The target is a polyhydroxyalkanoic acid system family protein from Candidatus Accumulibacter.

Target sequence, possibly one domain of the protein: MSEIIIRRRHDKSLAEARTAAEHMAGELQEEFGLDYAWDGNRMRFKRPGVTGELTLDEKEVSLSIRLGLLLFAVKPAIERAAHRYFDENFPV

Starting nanobody, numbered sequentially along the chain: QVQLVESGGGSAQPGGSLRLSCAVSGSISNIISVGWFRQAPGKQRELVARILPRTDSTNYADSVKGRFTISRDNGWNTVYLQSNSLKPEDSAVYYCNVRRRGANGLGADDYWGQGTQVTVSS

A model of the two together, with the target as the first chain:
């Protein structure tokens, strides 16, 4: 089981942060086929072999992605893309 | 595969406007996003505006929200950035970007134009 964890502080309002998170989720969905759904201030991602969670509060955004053993070889690519989308949607 | 040509850059006074255009040619299948990035001297390239073709949803950098508008024609042959209320901080080379899904359905390829300079005087 491999895990990717990314945390960033943000200076957005919670509403703005939620909008940025939805844009990021849409980009991940288009690139990797990860479906997402909100559960309160938490967003859950899934596809076969991948689960993930994004959590928001007023100061921080966190992303956790768990990869099954069959997807271990692609972990560096997913991690690079997750960081890229974080940098693009939650700059600084 | 995908060729991008930016135009419409130039000089502006503070408070002025410029309309940037990006001519898109080549294979446009499997597009994740189309957008504009910019890079000022000594800084990293940053996202300015992005649109997702499948949903037509748009995203803007906080620094340009309310001032810049991304748009496109119906066939995605041209993508535009209407840049209003320009500030000296907007001075940069602006790049058109197309991001396509990779051949195996994982990862992405970025295509970039050559860039167009926008200069807003102090």
């Amino acid at each position: 089981m491999s895990e990717i964890i990314i945390r960033r502080r943000h200076d957005k309002s919670l509403a703005e942060a939620r909008t940025a998170a939805e844009h990021m989720a849409g980009e991940l969905q288009e690139e990797f086929g990860l479906d997402y759904a909100w559960d309160g201030n938490r967003m859950r991602f899934k596809r076969p072999g991948v689960t993930g969670e994004l959590t928001l509060d007023e100061k921080e955004v966190s992303l956790s992605i768990r990869l099954g053993l069959l997807l271990f070889a692609v972990k560096p690519a997913i991690e690079r893309a997750a960081h890229r989308y974080f940098d693009e949607n939650f700059p600084v | 595969q995908v060729q991008l040509v930016e135009s419409g850059g130039g000089s502006a006074q503070p408070g002025g406007s410029l309309r940037l255009s990006c001519a898109v040619s080549g294979s446009i299948s499997n597009i994740i996003s189309v957008g504009w990035f910019r890079q000022a001297p000594g800084k990293q390239r940053e996202l300015v505006a992005r649109i997702l073709p499948r949903t037509d949803s748009t995203n803007y950098a906080d620094s340009v929200k309310g001032r810049f508008t991304i748009s496109r024609d119906n066939g995605w042959n041209t993508v535009y950035l209407q840049s209003n209320s320009l500030k000296p901080e907007d001075s940069a080379v602006y790049y058109c970007n197309v991001r396509r899904r990779g051949a195996n359905g994982l990862g992405a390829d970025d295509y970039w134009g050559q860039g167009t300079q926008v200069t807003v005087s102090s």

Nothing here is measured: every structure and every effect on binding is a model's prediction.

Round 1 pairs Leu106Asn with Ala108Ser in the binder's CDR3, and is predicted to leave binding much as before. Leu106 packs against the target's Phe32 and Val74, whereas the polar asparagine finds no lasting partner. Ser108 keeps alanine's packing and backbone hydrogen bond with target Glu31, and adds hydrogen bonds to target Glu31 and Arg84. Loss and gain may cancel, or both may be minor. The starting design remains the parent, the best so far.

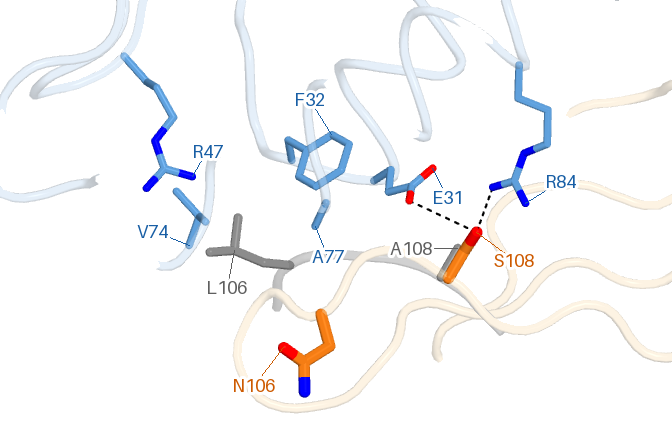
Leu106Asn and Ala108Ser near target Glu31, Phe32, Val74 and Arg84, with old side chains gray, new ones orange and target residues blue. Dashes in these pictures mark polar contacts in a single prediction; the description keeps to bonds found in a majority of the models.

In round 2, the CDR3 substitution Arg101Asn is annotated as neutral for predicted affinity. Like arginine, asparagine hydrogen-bonds to the backbone of target Glu30, and it also packs against target Glu31. Elsewhere, the binder's Ile32, Ser33 and Arg99 gain contacts with target Glu27, while Arg99 stops packing against target Arg84. A neutral hydrogen-bond donor apparently suffices at 101. The parent is unchanged.

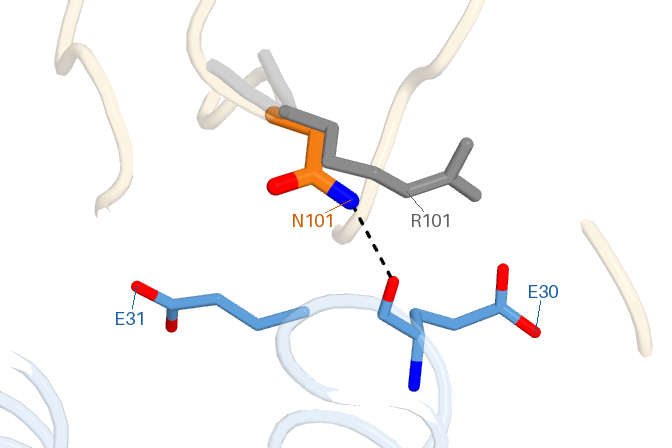
Arg101Asn with target Glu30 and Glu31.

Applied in round 3, Thr58Leu in CDR2 and Gly107Lys in CDR3 are predicted to be severely detrimental to binding. In the parent, Thr58 only grazes target His23, and Gly107 brushes target Glu31 and Phe32. The variant cannot be placed reliably on the target, so its contacts offer no explanation and neither substitution can be singled out. Both are discarded.

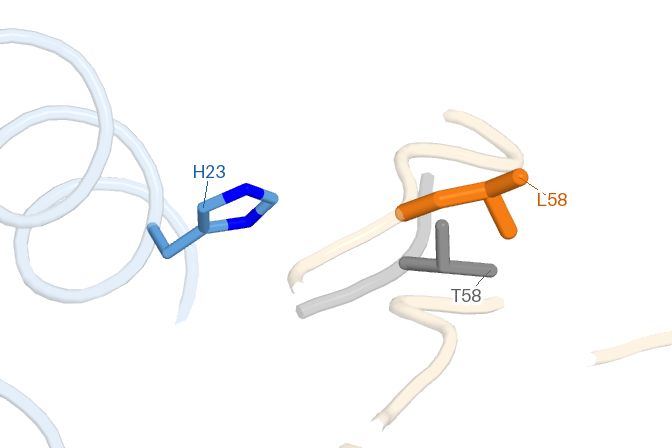
Thr58Leu with target His23.

With Leu106Ile present in round 4, the binder's modelled grip stays about the same. Isoleucine still packs against target Val74 but gives up leucine's contact with target Phe32. This suggests that the exact fit of this CDR3 residue against the hydrophobic patch matters little. The parent keeps its leucine.

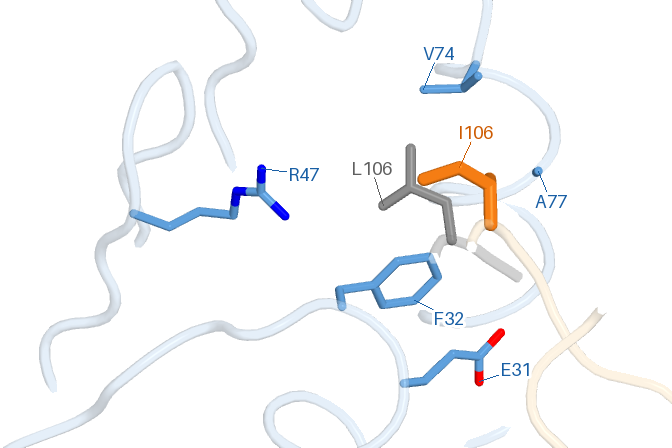
Leu106Ile with target Phe32 and Val74.

Round 5 introduces Leu52Ile in CDR2, which is predicted to make the binder stick far less tightly. Leu52 rests against Gly26 in a target helix, where the absence of a side chain allows a close approach. With isoleucine, no dependable binding pose emerges. The two residues are equal in size, but isoleucine branches nearer the backbone, so shape is the likely problem. Leucine stays.

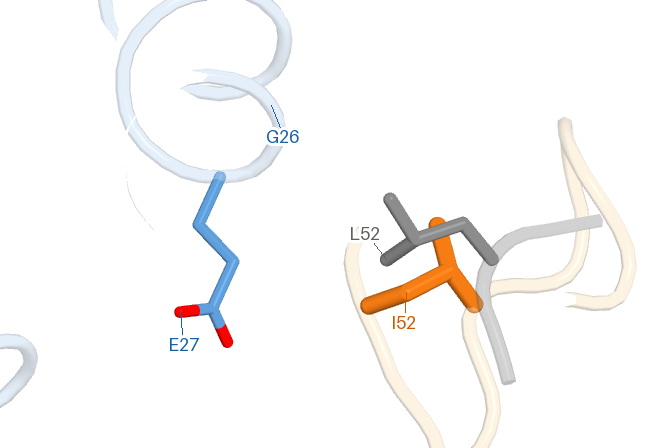
Leu52Ile with target Gly26 and Glu27.

For round 6, the CDR3 substitution Asn104Thr is classed as enhancing predicted affinity. Neither residue makes a persistent contact with the target, so the contacts do not explain the gain. Threonine may favor a useful loop conformation, though that is conjecture. This variant becomes the parent.

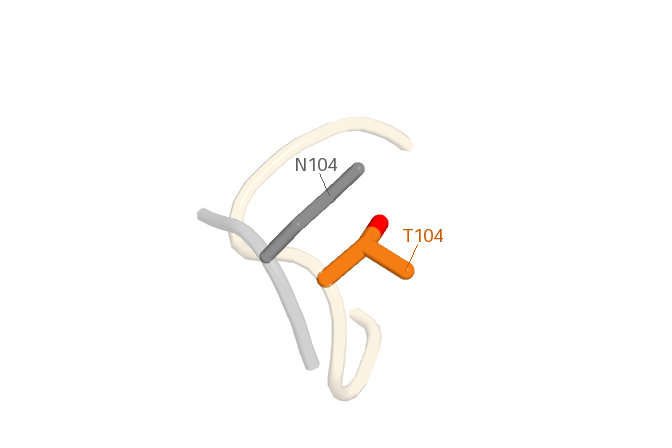
Asn104Thr, with no target residue near enough to draw.

Applied together in round 7, Leu52Ile and Ala108Asn are predicted to harm binding greatly. In this parent, Leu52 packs against target His23, Gly26 and Glu27, while Ala108 lies against target Glu31 and hydrogen-bonds to it through the backbone. The variant yields no trustworthy pose. Leu52Ile did the same alone and could account for the result, leaving the effect of Asn108 unknown. Neither is kept.

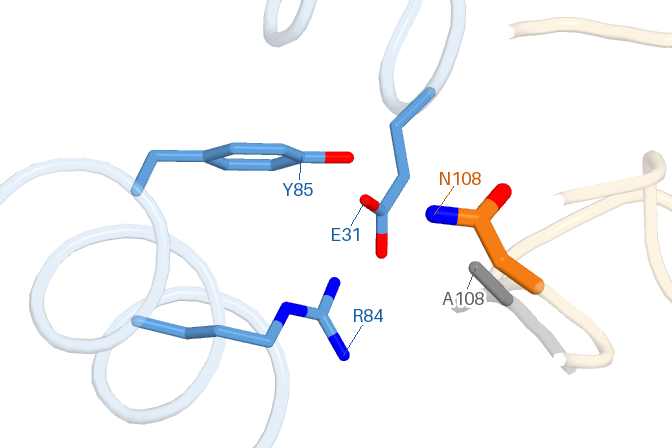
Ala108Asn, with the variant laid onto the earlier design's pose, near target Glu31, Arg84 and Tyr85.

When round 8 brings Gly102Leu and Ala108Ser into CDR3, the binder's hold is expected to tighten. Position 102 has no stable target contact before or after. Ser108 preserves alanine's contacts and again adds hydrogen bonds to target Glu31 and Arg84, and the binder's Asp110 gains a salt bridge with that arginine. A small hydroxyl, able both to donate and to accept, suits these oppositely charged neighbors. Leucine might also stiffen the loop, however, and neither substitution is tested alone, so the gain belongs to the pair. Both enter the parent.

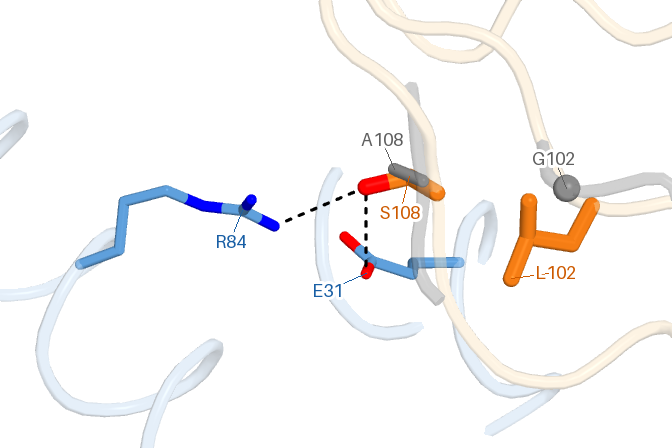
Gly102Leu and Ala108Ser with target Glu31 and Arg84.

Round 9 makes Pro53Ile in CDR2, and the binder is predicted to stick more tightly. Neither proline nor isoleucine engages the target consistently, but the binder's Asn59 gains a hydrogen bond to the backbone of target Glu88. Removing proline's ring may let CDR2 settle differently, an indirect effect. Ile53 is carried forward.

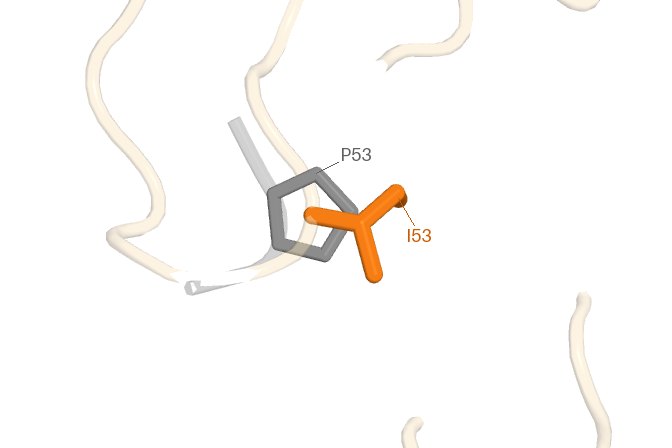
Pro53Ile, with no target residue within drawing range.

In round 10, Arg99Thr in CDR3 is annotated as sharply reducing predicted affinity. Arg99 packs against target Arg84 and Tyr85 and forms a salt bridge with target Glu88. Threonine offers only a hydrogen bond to Arg84, and the binder's Arg50 now lies near that same positive charge. Arg99 is itself close to target Arg84, but its reach and charge pairing seem to outweigh the repulsion. The parent retains it.

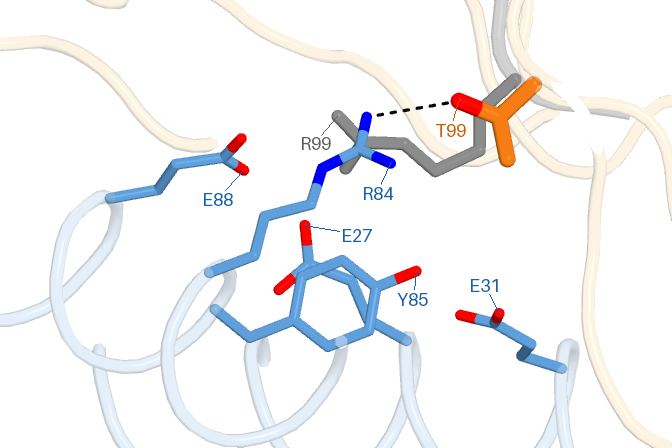
Arg99Thr with target Arg84, Tyr85 and Glu88.

Applied alone in round 11, Gly107Arg is predicted to be highly detrimental to binding. Glycine lightly touches target Glu31 and Phe32; arginine merely skims Glu31, forming no salt bridge. The binder's Thr58 gains a backbone hydrogen bond to target His23. These small changes do not explain so large a loss, but CDR3 may need glycine's compactness or backbone freedom here, which would also fit round 3. Gly107 stays.

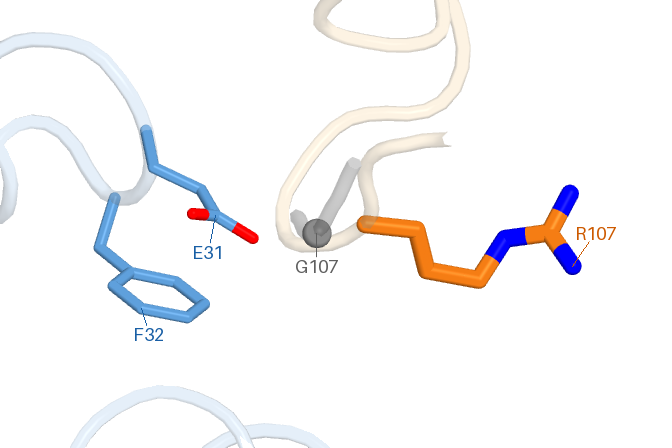
Gly107Arg with target Glu31 and Phe32.

With Ile32Asn in CDR1, the substitution of round 12, the modelled hold loosens greatly. Ile32 packs against target Glu30 and Glu31, whereas asparagine packs only against Glu30. The binder's Arg99 also shifts, gaining a salt bridge with target Glu27 but leaving target Tyr85. Glutamate has a nonpolar stem beneath its charged tip, and isoleucine probably covers those stems better than a polar amide can. The substitution is dropped.

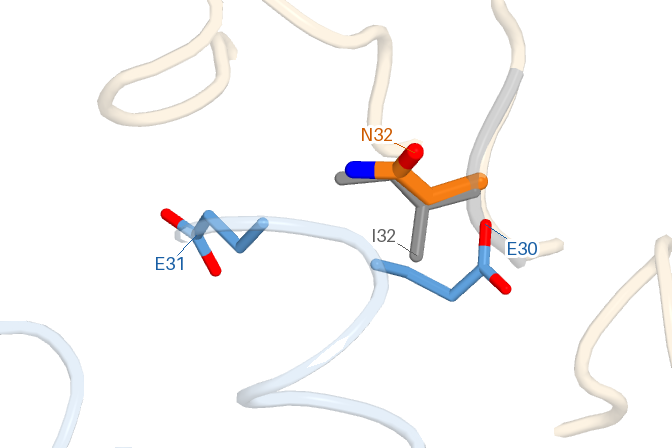
Ile32Asn with target Glu30 and Glu31.

Round 13 tries Arg99Gln, which is predicted to make the binder stick much less tightly. Arginine's packing on target Arg84 and Tyr85 and its salt bridge to target Glu88 give way to a complex that cannot be modelled with confidence. Glutamine is longer than threonine but likewise uncharged, so the two results suggest that this position needs arginine's charge, its full length, or both. The parent stands.

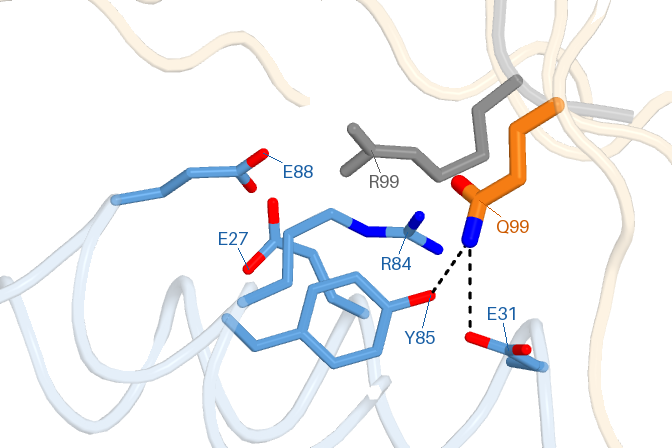
Arg99Gln with target Arg84, Tyr85 and Glu88.

For round 14, Gly105Asp in CDR3 is classed as neutral for predicted affinity. Glycine makes glancing contact with target Glu31 and Phe32. Aspartate does the same and also grazes target Arg47, without a salt bridge. The position seems peripheral enough to accept a small acidic side chain, but the parent keeps glycine.

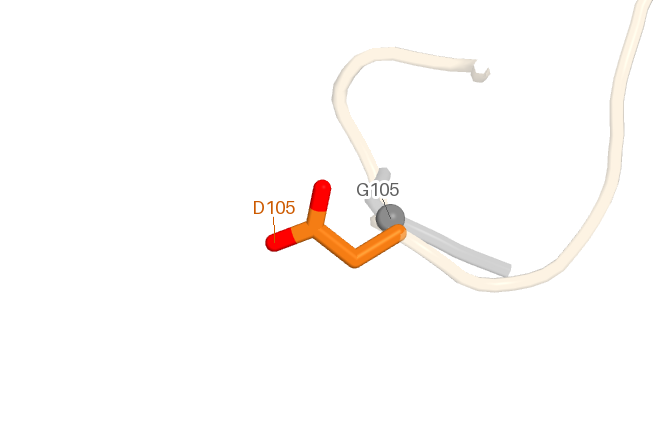
Gly105Asp, with no target residue close enough to be shown.

Applied jointly in round 15, Gly105Tyr and Gly107Tyr are predicted to damage binding severely. Where the glycines only brush the target, Tyr105 packs against its Glu30, Phe32 and Gly33, and Tyr107 against its Val74. However, the binder's Arg101 loses a salt bridge with target Glu30, and Ser108 loses its backbone hydrogen bond to target Glu31. The rings may gain their packing by displacing the loop. Neither tyrosine is isolated, although every variant lacking Gly107 has fared poorly. Both are rejected.

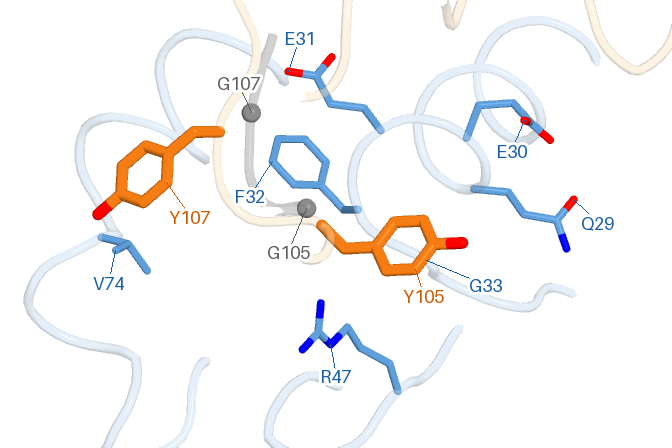
Gly105Tyr and Gly107Tyr with target Glu30, Glu31, Phe32, Gly33 and Val74.

When round 16 places Leu52Asn and Ser57Asn in CDR2, the binder's grip is expected to weaken greatly. Leucine's packing on target His23, Gly26 and Glu27 shrinks to a faint touch on target Glu30, and Asn57 loses serine's hydrogen bond to His23. The binder's Arg54 stops packing on Glu30, and Asn59 loses its bond to the backbone of target Glu88, while framework Phe37 gains packing on Glu88. CDR2 appears to lose its seating, though the two effects cannot be separated. Neither substitution is retained.

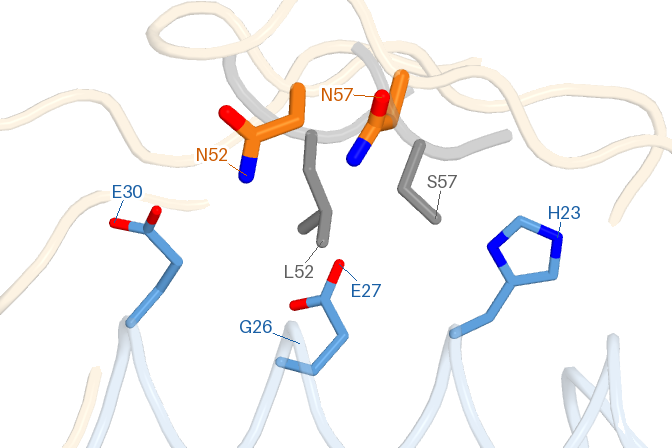
Leu52Asn and Ser57Asn with target His23, Gly26, Glu27 and Glu30.

Round 17 makes Arg50Gly in CDR2, and the binder is predicted to stick far more weakly. Arg50 forms salt bridges with target Glu27 and Glu88, linking two helical stretches distant in sequence. Glycine only just reaches target His23. Losing the positive charge between these acids is the likely cause, perhaps compounded by a more flexible backbone. Arg50 stays.

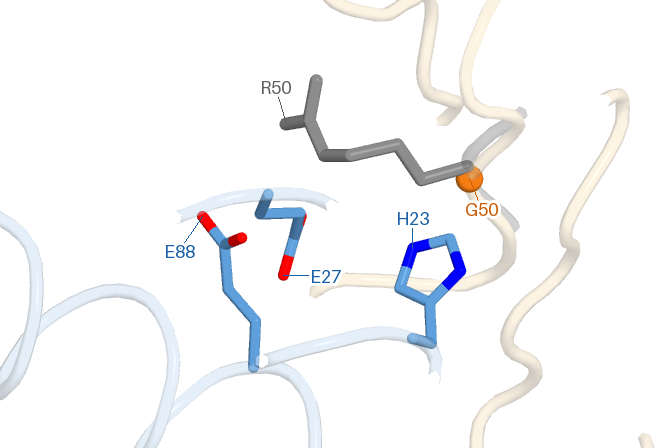
Arg50Gly with target His23, Glu27 and Glu88.

In round 18, Ser57Thr in CDR2 is annotated as reducing predicted affinity. Serine hydrogen-bonds to target His23. Threonine bonds to it through the backbone instead and packs against it, as does the binder's Arg50. The added methyl group may disturb the hydroxyl's geometry, a cost that the new packing apparently does not repay. The parent keeps serine.

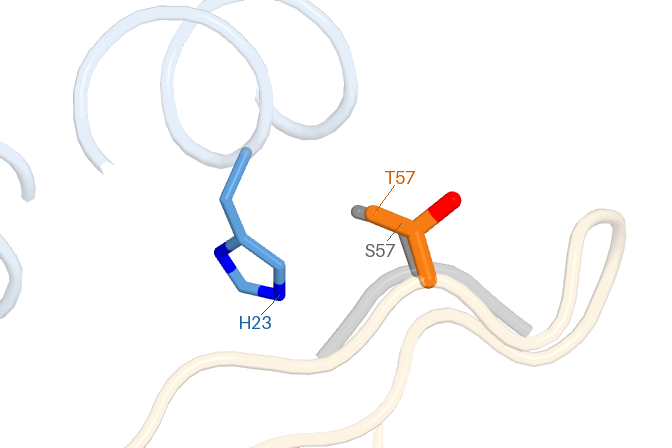
Ser57Thr with target His23.

Applied in round 19, Arg101Gln is predicted to be roughly neutral for binding. Arginine hydrogen-bonds to the backbone of target Glu30 and forms a salt bridge with its side chain. Glutamine gives up the salt bridge but bonds to the backbone of both Glu30 and Glu31. As with asparagine, hydrogen bonding seems to matter more here than charge. The parent is unchanged.

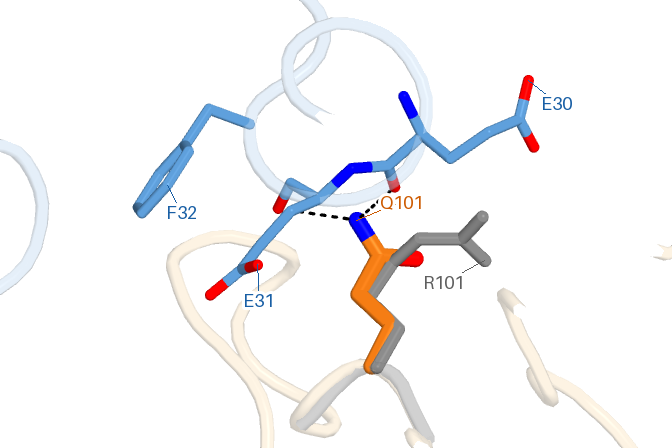
Arg101Gln with target Glu30, Glu31 and Phe32.

The best design overall comes from round 9 and carries Pro53Ile, Gly102Leu, Asn104Thr and Ala108Ser. It is predicted to bind far better than the starting nanobody, with a confidently modelled interface.

Its sequence is: QVQLVESGGGSAQPGGSLRLSCAVSGSISNIISVGWFRQAPGKQRELVARILIRTDSTNYADSVKGRFTISRDNGWNTVYLQSNSLKPEDSAVYYCNVRRRLATGLGSDDYWGQGTQVTVSS

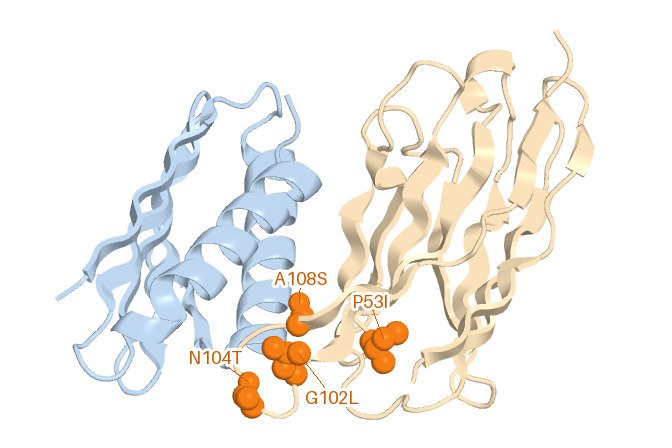
The whole final complex, with the target pale blue, the binder pale orange and the side chains that differ from the start shown as orange spheres.

Against this largely helical, glutamate-rich surface, the predictions favor long, positive side chains at binder positions 50 and 99: Arg50 between target Glu27 and Glu88, and Arg99 lying along target Arg84 and Tyr85 and pairing with Glu88. They also favor well-fitted hydrophobic residues, with Ile32 on target Glu30 and Glu31, and Leu52 on target His23, Gly26 and Glu27. Small polar residues suit the binder at 57, where serine meets target His23, and probably at 108, where serine links target Glu31 and Arg84. The binder's Leu47, Arg54, Asn59 and Asp62 also make contacts, but their importance is untested.

Binder position 101 accepts a charged or neutral hydrogen-bond donor, and 105 and 106 tolerate some change. Away from direct contact, the predictions favor Ile53, Thr104 and, together with Ser108, Leu102, possibly because they shape the loops. They disfavor removing the arginine at 50 or 99, putting asparagine at 32, branching close to the backbone at 52 or 57, and replacing Gly107 with a large residue, even one that adds packing.